# Fitting a nanobody to a Phytophthora histone methyltransferase

An exposed aromatic ring invites a hydrophobic cover, but the charged side chains and bare backbone around it need polar partners or water. That is the problem at this site on the H3 lysine-79 specific histone-lysine N-methyltransferase from Phytophthora. Nothing here is measured in a lab: structures and outcomes alike come from prediction.

Target sequence: MPHRNAGELIPSGISSLLRELGGLCESDVFLDIGSGVGNVVVQVVLATNVAKALGVEVRQDLNDLGMKMIAKSVNSRRLLERSQLVCQDIMDMRISITPPYADATVVYWNNLLFEPRVIEFVKEELSGMFLLRKVVSSLNLCPRHRDLCHNAFCGAFKLEKVLYLPCSWKANLQQVFVYQSQ

Starting nanobody: QVQLVETGGGLVQPGGSLRLSCTASGFTFGDHRMNWVRQAPGKGLEWLSGIDADGGTTYYVDSVKGRFTISRDNAKNTLYLQMNSLQPDDTAVYFCARKDRDPGSRGRLKIYWGQGTQVTVSS

Backbone model:
């Protein structure tokens, strides 16, 4: 099952998330870490006035399918203008300093199946992204008391709220953690 | 009306040190967390360090931890960054910054910047 995701939000869940974030506008750059076939990126471009929506996916088969779907869409012009999907290992990127990723203002990161080593690397990169105002994570990225955590992420971001949103894998809702910049 | 003015940049050899200063005006400096941010040529903005309003808690990205020290003097409305063990990869324009939430936009940011000060690390 090379295409199975570990609890992906469905379109109504993403719509609810975007409302809870206060919407996205032309000053926003959206980044989906682990973007799969790019469904979230596509929905963000079509449902908002976001300047750019970016996706990073390590699996070539998923990324290629997403790029093919975008090229064939009736909305392909808008999607090609405002989205970018790349097939790359996040560990090989310095998203905190590399445009356009360094310009991200909202990060969506479905990280339930990410290895701890990758999670810590990405947390450090997100900490360096000064324009980043919201981080949406499937995992609680700061579970320890702040005084016991020397990770820069816990200093740069604070847990704002926990949401329970519709997802593909559960009859129940998916727990989602929303962090805000400090 | 908010003004931030960075000083103290310059050319320095690898392994050297510099101390940056940022003078703030137009707001109550002691009420706000302050930040240092840099932008290397061709790169995006990189947050380096932050300090809480009272100076009691400081934060650093791993790449500068142990080499850079943020501090503040609220009586002088001044933010500092002591930079030691500088390397060529530290070459950038350095900005002090105040990050606020825009009250009318549900979590959107309002960021106040200075003009920046150039730091060049080269032999």
């Amino acid at each position: 099952m090379p295409h199975r995701n570990a609890g992906e939000l469905i379109p109504s869940g993403i719509s609810s998330l975007l409302r809870e974030l206060g919407g996205l506008c032309e000053s926003d750059v959206f980044l989906d870490i682990g973007s799969g076939v790019g469904n979230v990126v596509v929905q963000v471009v079509l449902a908002t006035n976001v300047a750019k929506a970016l996706g990073v996916e390590v699996r070539q088969d998923l990324n290629d399918l997403g790029m093919k779907m975008i090229a064939k869409s009736v909305n392909s012009r808008r999607l090609l203008e405002r989205s970018q999907l790349v097939c790359q290992d996040i560990m090989d990127m310095r998203i905190s300093i590399t445009p356009p990723y360094a310009d991200a203002t909202v990060v969506y990161w479905n990280n339930l199946l990410f290895e701890p080593r990758v999670i810590e690397f990405v947390k450090e990169e997100l900490s360096g992204m000064f324009l980043l105002r919201k981080v949406v994570s499937s995992l609680n990225l700061c579970p320890r008391h702040r005084d016991l955590c020397h990770n820069a992420f816990c200093g740069a971001f604070k847990l704002e709220k926990v949401l329970y949103l519709p997802c593909s894998w559960k009859a129940n809702l998916q727990q989602v953690f929303v962090y805000q910049s400090q | 009306q908010v003004q931030l003015v960075e000083t103290g940049g310059g050319l320095v050899q690898p392994g050297g040190s510099l101390r940056l200063s940022c003078t703030a005006s137009g707001f109550t400096f002691g009420d706000h967390r302050m930040n240092w941010v840099r932008q290397a040529p061709g790169k995006g903005l990189e947050w380096l360090s932050g300090i809480d309003a009272d100076g009691g808690t400081t934060y650093y990205v791993d790449s500068v931890k142990g080499r850079f020290t943020i501090s503040r003097d609220n009586a002088k409305n001044t933010l500092y960054l002591q930079m030691n063990s500088l390397q060529p990869d530290d070459t950038a324009v350095y900005f002090c910054a105040r990050k606020d939430r825009d009250p009318g936009s549900r979590g959107r940011l309002k960021i106040y910047w200075g003009q920046g000060t150039q730091v060049t690390v080269s032999s």

Numbering runs sequentially along each chain, without an antibody scheme. The starting nanobody surrounds the target's Phe130 with framework residues and parts of its first and third binding loops, CDR1 and CDR3. Each trial edits the working design, the best variant so far, and is compared with it.

## 1. Positions 101, 106 and 108

What comes of three CDR3 edits together: arginine 101 to lysine, arginine 106 to tyrosine and arginine 108 to lysine?

The trio comes out ahead in the prediction and becomes the working design. Lys101 rests against the target's Gln180, without arginine's hydrogen bond there or its close approach to the target's positive Lys134. Tyr106 extends its contact from target Gly22 to Leu21 and adds a backbone hydrogen bond to Arg133. The binder's Gly107 gains one to Gln180. Lys108 touches target Cys25 and Arg133 but gives up bonds to Ser27 and Asp28. No single edit can take the credit.

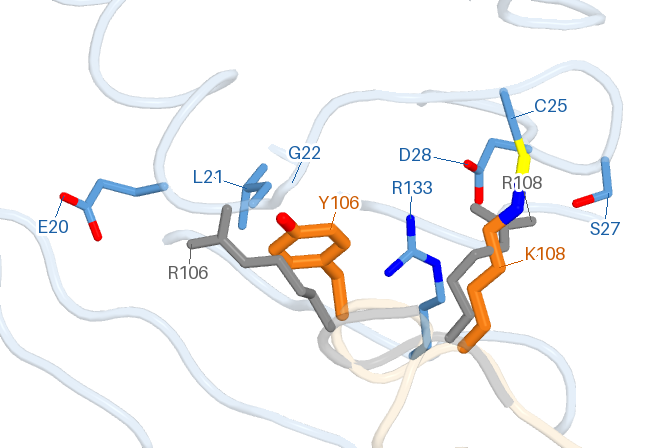
Arginine 106 to tyrosine and arginine 108 to lysine, with old side chains gray, new ones orange, and target residues including Leu21, Asp28 and Arg133 blue. In every panel, a dashed line is a polar contact in that particular model; only those that persist from model to model count as bonds in the text.

## 2. Position 106

How does the edit of tyrosine 106 to glycine fare?

It comes out about level, and Tyr106 stays. Glycine only grazes the target, losing the packing against Leu21 and Gly22 and the backbone bond to Arg133. Those contacts apparently contribute little.

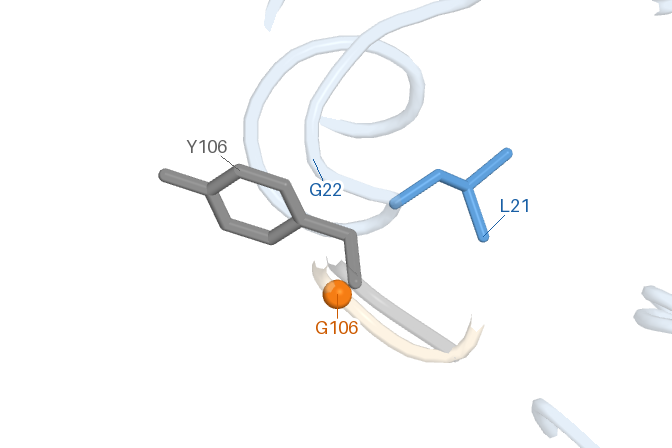
Tyrosine 106 to glycine, beside target Leu21 and Gly22.

## 3. Position 99

What follows from changing lysine 99 to threonine in CDR3?

The variant falls far behind in the prediction. Lys99 lies against the target's Phe130 and hydrogen-bonds to that residue's backbone and to Ser181. Threonine is probably too short to do the same, though the variant cannot be placed reliably on the target.

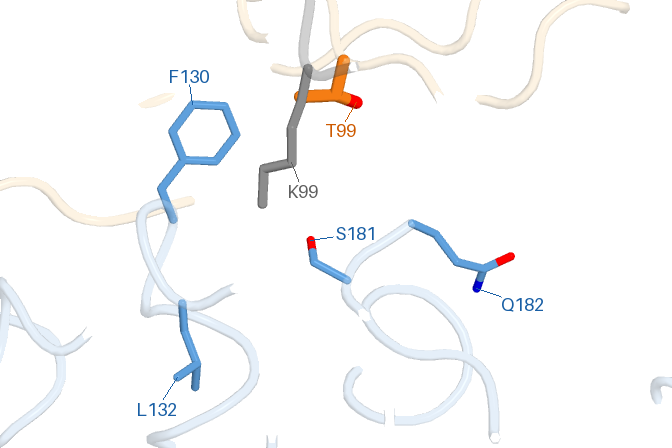
Lysine 99 to threonine, laid onto the earlier pose near target Phe130 and Ser181.

## 4. Position 109

Further along CDR3, what does leucine 109 to tyrosine do?

It puts the design far behind. Leucine rests against the target's Arg133, and a bulky, rigid ring may not fit that space. The predicted arrangement is too uncertain to show new contacts.

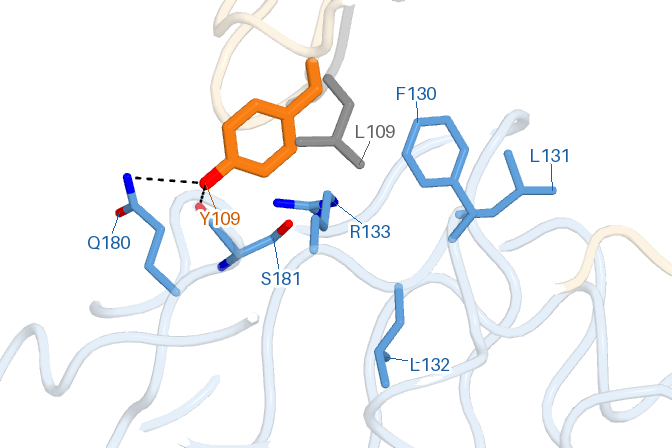
Leucine 109 to tyrosine, near target Leu131 and Arg133.

## 5. Position 99

What about lysine 99 to tyrosine?

This comes out far behind, with no dependable model of the complex. Since both a small and a large replacement do poorly, lysine's slender reach and terminal amine seem to suit the gap between target Phe130 and Ser181.

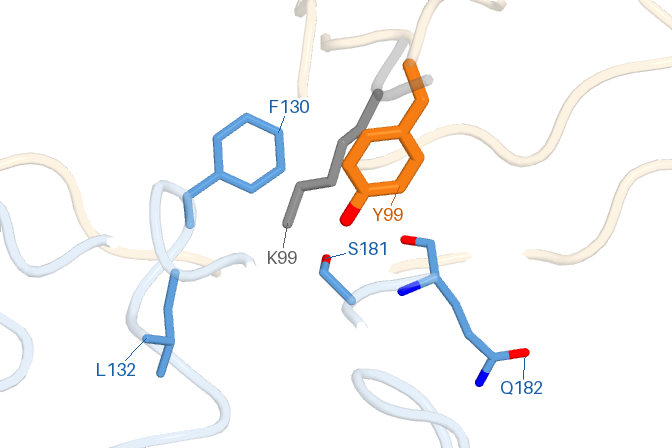
Lysine 99 to tyrosine, overlaid on the earlier pose beside target Phe130 and Ser181.

## 6. Positions 35, 107 and 108

How do asparagine 35 to tryptophan, glycine 107 to tyrosine and lysine 108 to phenylalanine perform together?

They land far behind, and none is kept. In the working design, CDR1's Asn35 touches target Phe130, Gly107 bonds to target Gln180, and Lys108 meets target Cys25 and Arg133. Three added aromatic side chains may crowd the interface, but without a trustworthy pose or separate edits, the cause remains open.

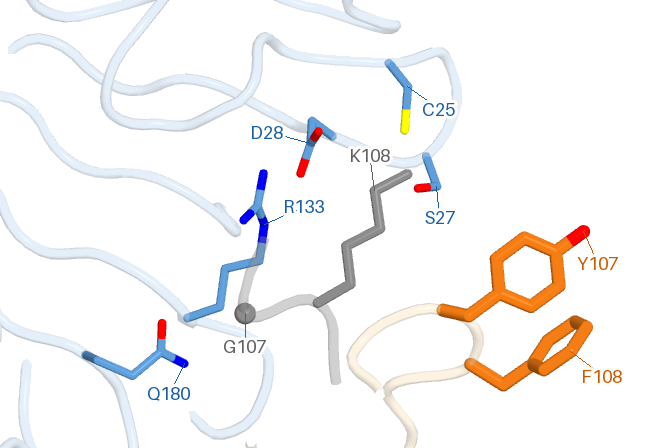
Lysine 108 to phenylalanine and glycine 107 to tyrosine, laid onto the earlier pose near target Cys25, Arg133 and Gln180.

## 7. Position 33

In CDR1, what is the effect of arginine 33 to tyrosine?

The prediction places it far behind. Tyrosine keeps the hydrogen bond to the target's Gly155 backbone and adds contact with Gln182, while the binder's Tyr59 reaches target His150. In CDR3, however, Lys99 loses target Ser181, Tyr106 leaves target Leu21, and Gly107 switches its bond from target Gln180 to Arg133. The ring may shift how the whole nanobody sits.

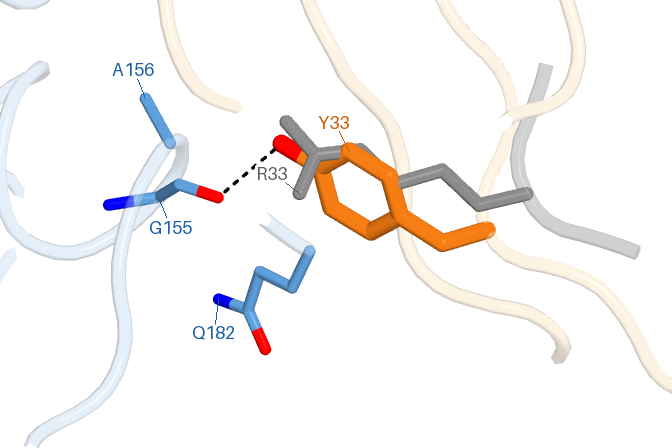
Arginine 33 to tyrosine, with target Gly155 and Gln182.

## 8. Position 109

Where does leucine 109 to glutamine leave the design?

It ends up far behind. Glutamine trades packing against the target's Arg133 for a hydrogen bond to Ser181, and the binder's Lys99 loses its own bond to that serine. Tyr106 also parts from target Leu21, and Gly107 loses its bond to target Gln180. The amide may pull the loop out of place as it finds a partner.

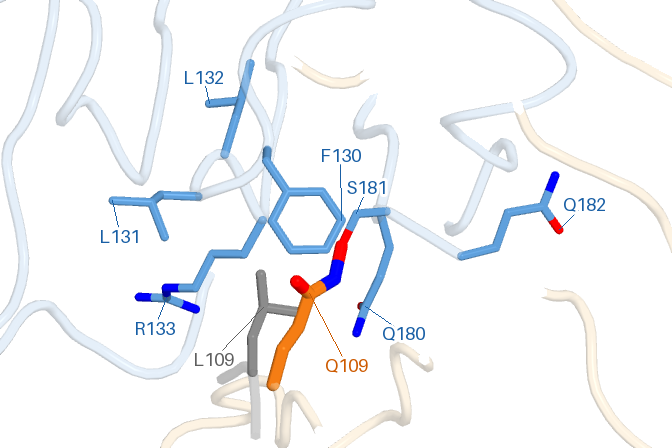
Leucine 109 to glutamine, near target Arg133 and Ser181.

## 9. Position 108

What happens on changing lysine 108 to arginine, the starting residue?

Arginine comes out ahead and joins the working design. Where lysine simply leans on target Cys25 and Arg133, arginine forms a salt bridge with Asp28 and a hydrogen bond to the Gly23 backbone, still touching Arg133. The bonds of its broad guanidinium group likely outweigh that nearby positive charge. This suggests the first trial's gain comes from one or both of its other edits.

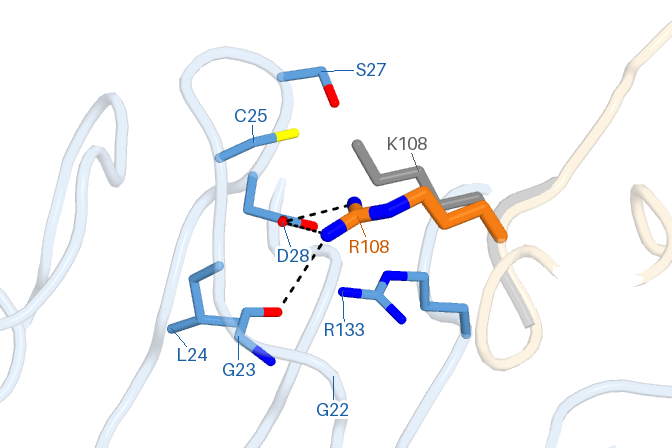
Lysine 108 to arginine, among target Gly23, Asp28 and Arg133.

## 10. Position 35

How does asparagine 35 to glutamine compare?

It trails far behind in the prediction. Asparagine sits against the target's Phe130, whereas glutamine only brushes Phe130 and Gln182, although the binder's Arg33 gains contact with the latter. One extra methylene seems to spoil a close fit.

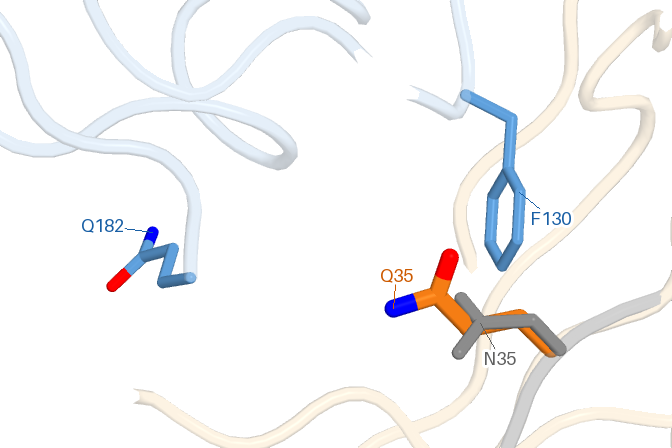
Asparagine 35 to glutamine, beside target Phe130.

## 11. Position 33

What results from arginine 33 to asparagine?

The two finish about even, so Arg33 remains. Asparagine loses the bond to the target's Gly155 backbone and finds no lasting contact. That bond appears dispensable, which fits the idea that tyrosine's penalty comes from its ring.

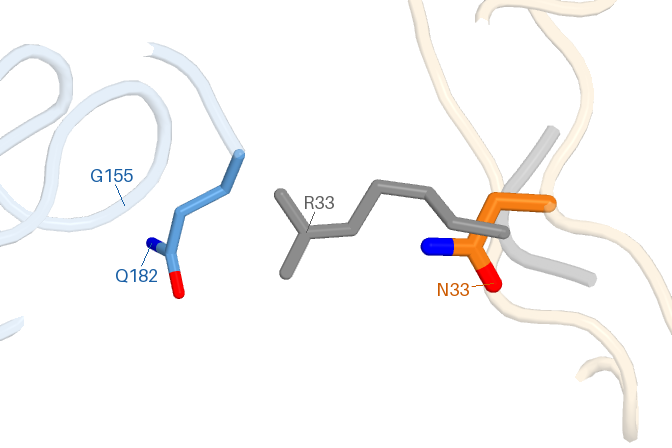
Arginine 33 to asparagine, with target Gly155 and Gln182.

## 12. Position 101

Back in CDR3, how does lysine 101 to isoleucine turn out?

Isoleucine moves ahead in the prediction and is carried forward. Both residues lie against the target's Gln180, so the contacts do not explain the gain. An uncharged side chain may be easier to shield from water, and would avoid repulsion from the target's Lys134.

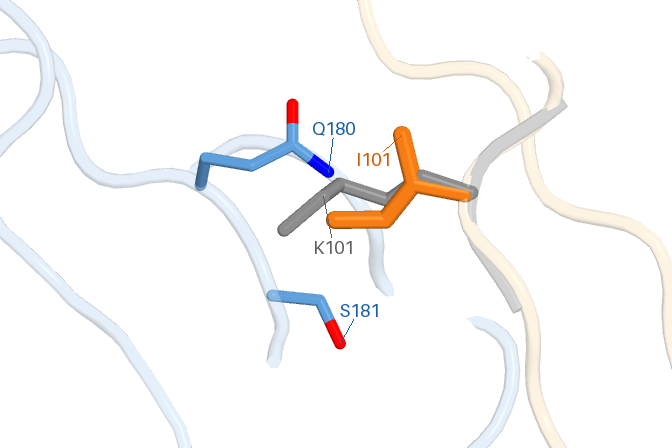
Lysine 101 to isoleucine, next to target Gln180 and Ser181.

## 13. Position 109

What does the prediction make of leucine 109 to methionine?

It is roughly a tie, and Leu109 stays. Methionine preserves contact with target Arg133 and adds Leu131, while the binder's Ile101 reaches target Ser181. A flexible hydrophobic chain seems an adequate substitute, with no evident benefit from the added contacts.

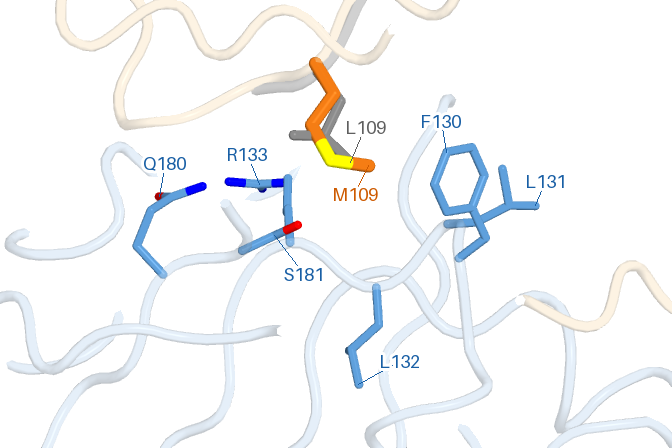
Leucine 109 to methionine, near target Leu131 and Arg133.

## 14. Position 106

And tyrosine 106 to phenylalanine?

It comes out neither ahead nor behind, leaving Tyr106 in place. Phenylalanine covers the same target Leu21 and Gly22, and its backbone bonds to Lys134 as well as Arg133. The binder's Leu109 also picks up target Leu131. As with glycine, the side chain here seems to matter little.

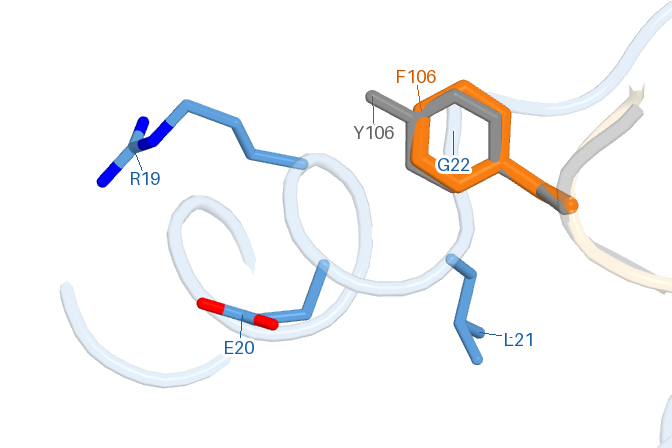
Tyrosine 106 to phenylalanine, beside target Leu21 and Gly22.

## 15. Position 109

How does the design respond to leucine 109 to threonine?

It holds about level, and leucine is retained. Threonine makes only glancing contact with target Arg133 and Ser181, and the binder's Lys99 loses its Ser181 bond. Losing that bond and the Arg133 packing is therefore unlikely to explain glutamine's result alone. Disturbance of the surrounding loop may matter more.

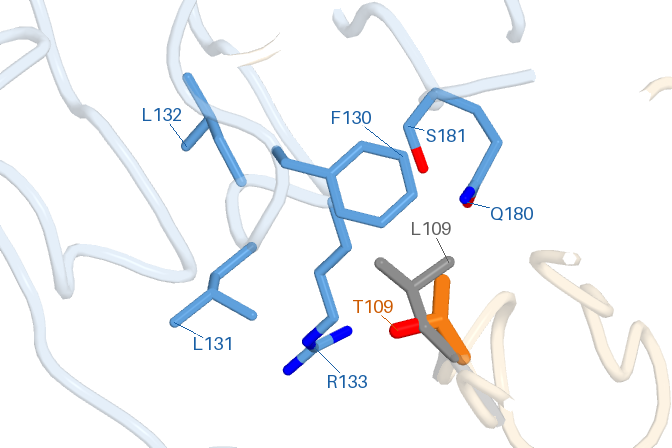
Leucine 109 to threonine, near target Arg133 and Ser181.

## 16. Position 35

What is the outcome of asparagine 35 to leucine?

Leucine comes out behind, so Asn35 is kept. It still meets the target's Phe130, and the binder's Leu45 now does too, so lost packing is not the explanation. Taken with glutamine, this suggests that both asparagine's length and its polarity count.

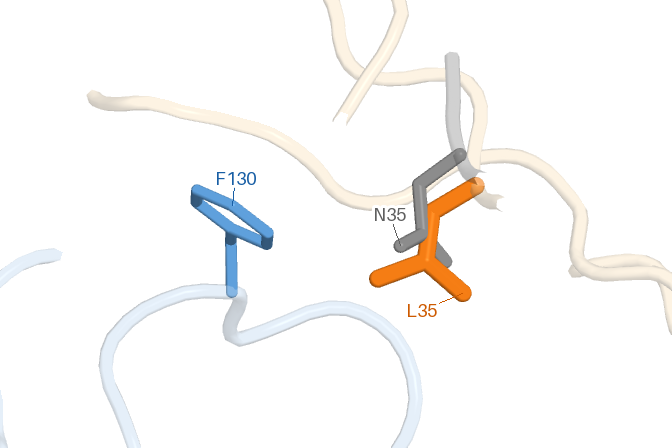
Asparagine 35 to leucine, beside target Phe130.

## Which design leads overall?

The working design from trial 12 leads, far ahead of the start in the prediction. Its net edits are arginine 101 to isoleucine and arginine 106 to tyrosine.

Final sequence: QVQLVETGGGLVQPGGSLRLSCTASGFTFGDHRMNWVRQAPGKGLEWLSGIDADGGTTYYVDSVKGRFTISRDNAKNTLYLQMNSLQPDDTAVYFCARKDIDPGSYGRLKIYWGQGTQVTVSS

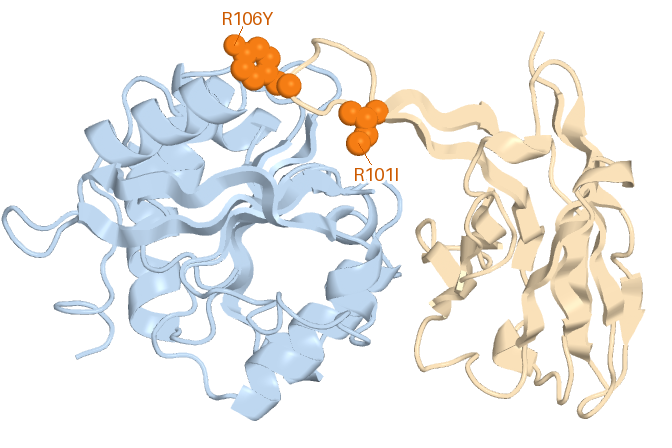
The final complex, with the target pale blue, the binder pale orange, and the changed side chains, Ile101 and Tyr106, as orange spheres.

## What does this target want from a binder?

The predictions favor a snug enclosure for the target's Phe130, built from the binder's Asn35, Val37, Trp47, Ala97, Lys99, Ile111 and Trp113. Of these, only positions 35 and 99 are varied, and they prefer a short amide and a long, slim amine respectively. Framework Gly44 and Trp47 add backbone bonds to target Ile97 and Gly128.

In CDR3, the predictions favor arginine over lysine at 108, facing the target's Asp28, and isoleucine over lysine at 101, against its Gln180. Binder position 106 accepts tyrosine, phenylalanine or glycine, position 109 accepts leucine, methionine or threonine, and position 33 accepts arginine or asparagine.

They disfavor tyrosine at 33, 99 or 109, threonine at 99, glutamine at 35 or 109, and leucine at 35, even where the replacement brings a new contact.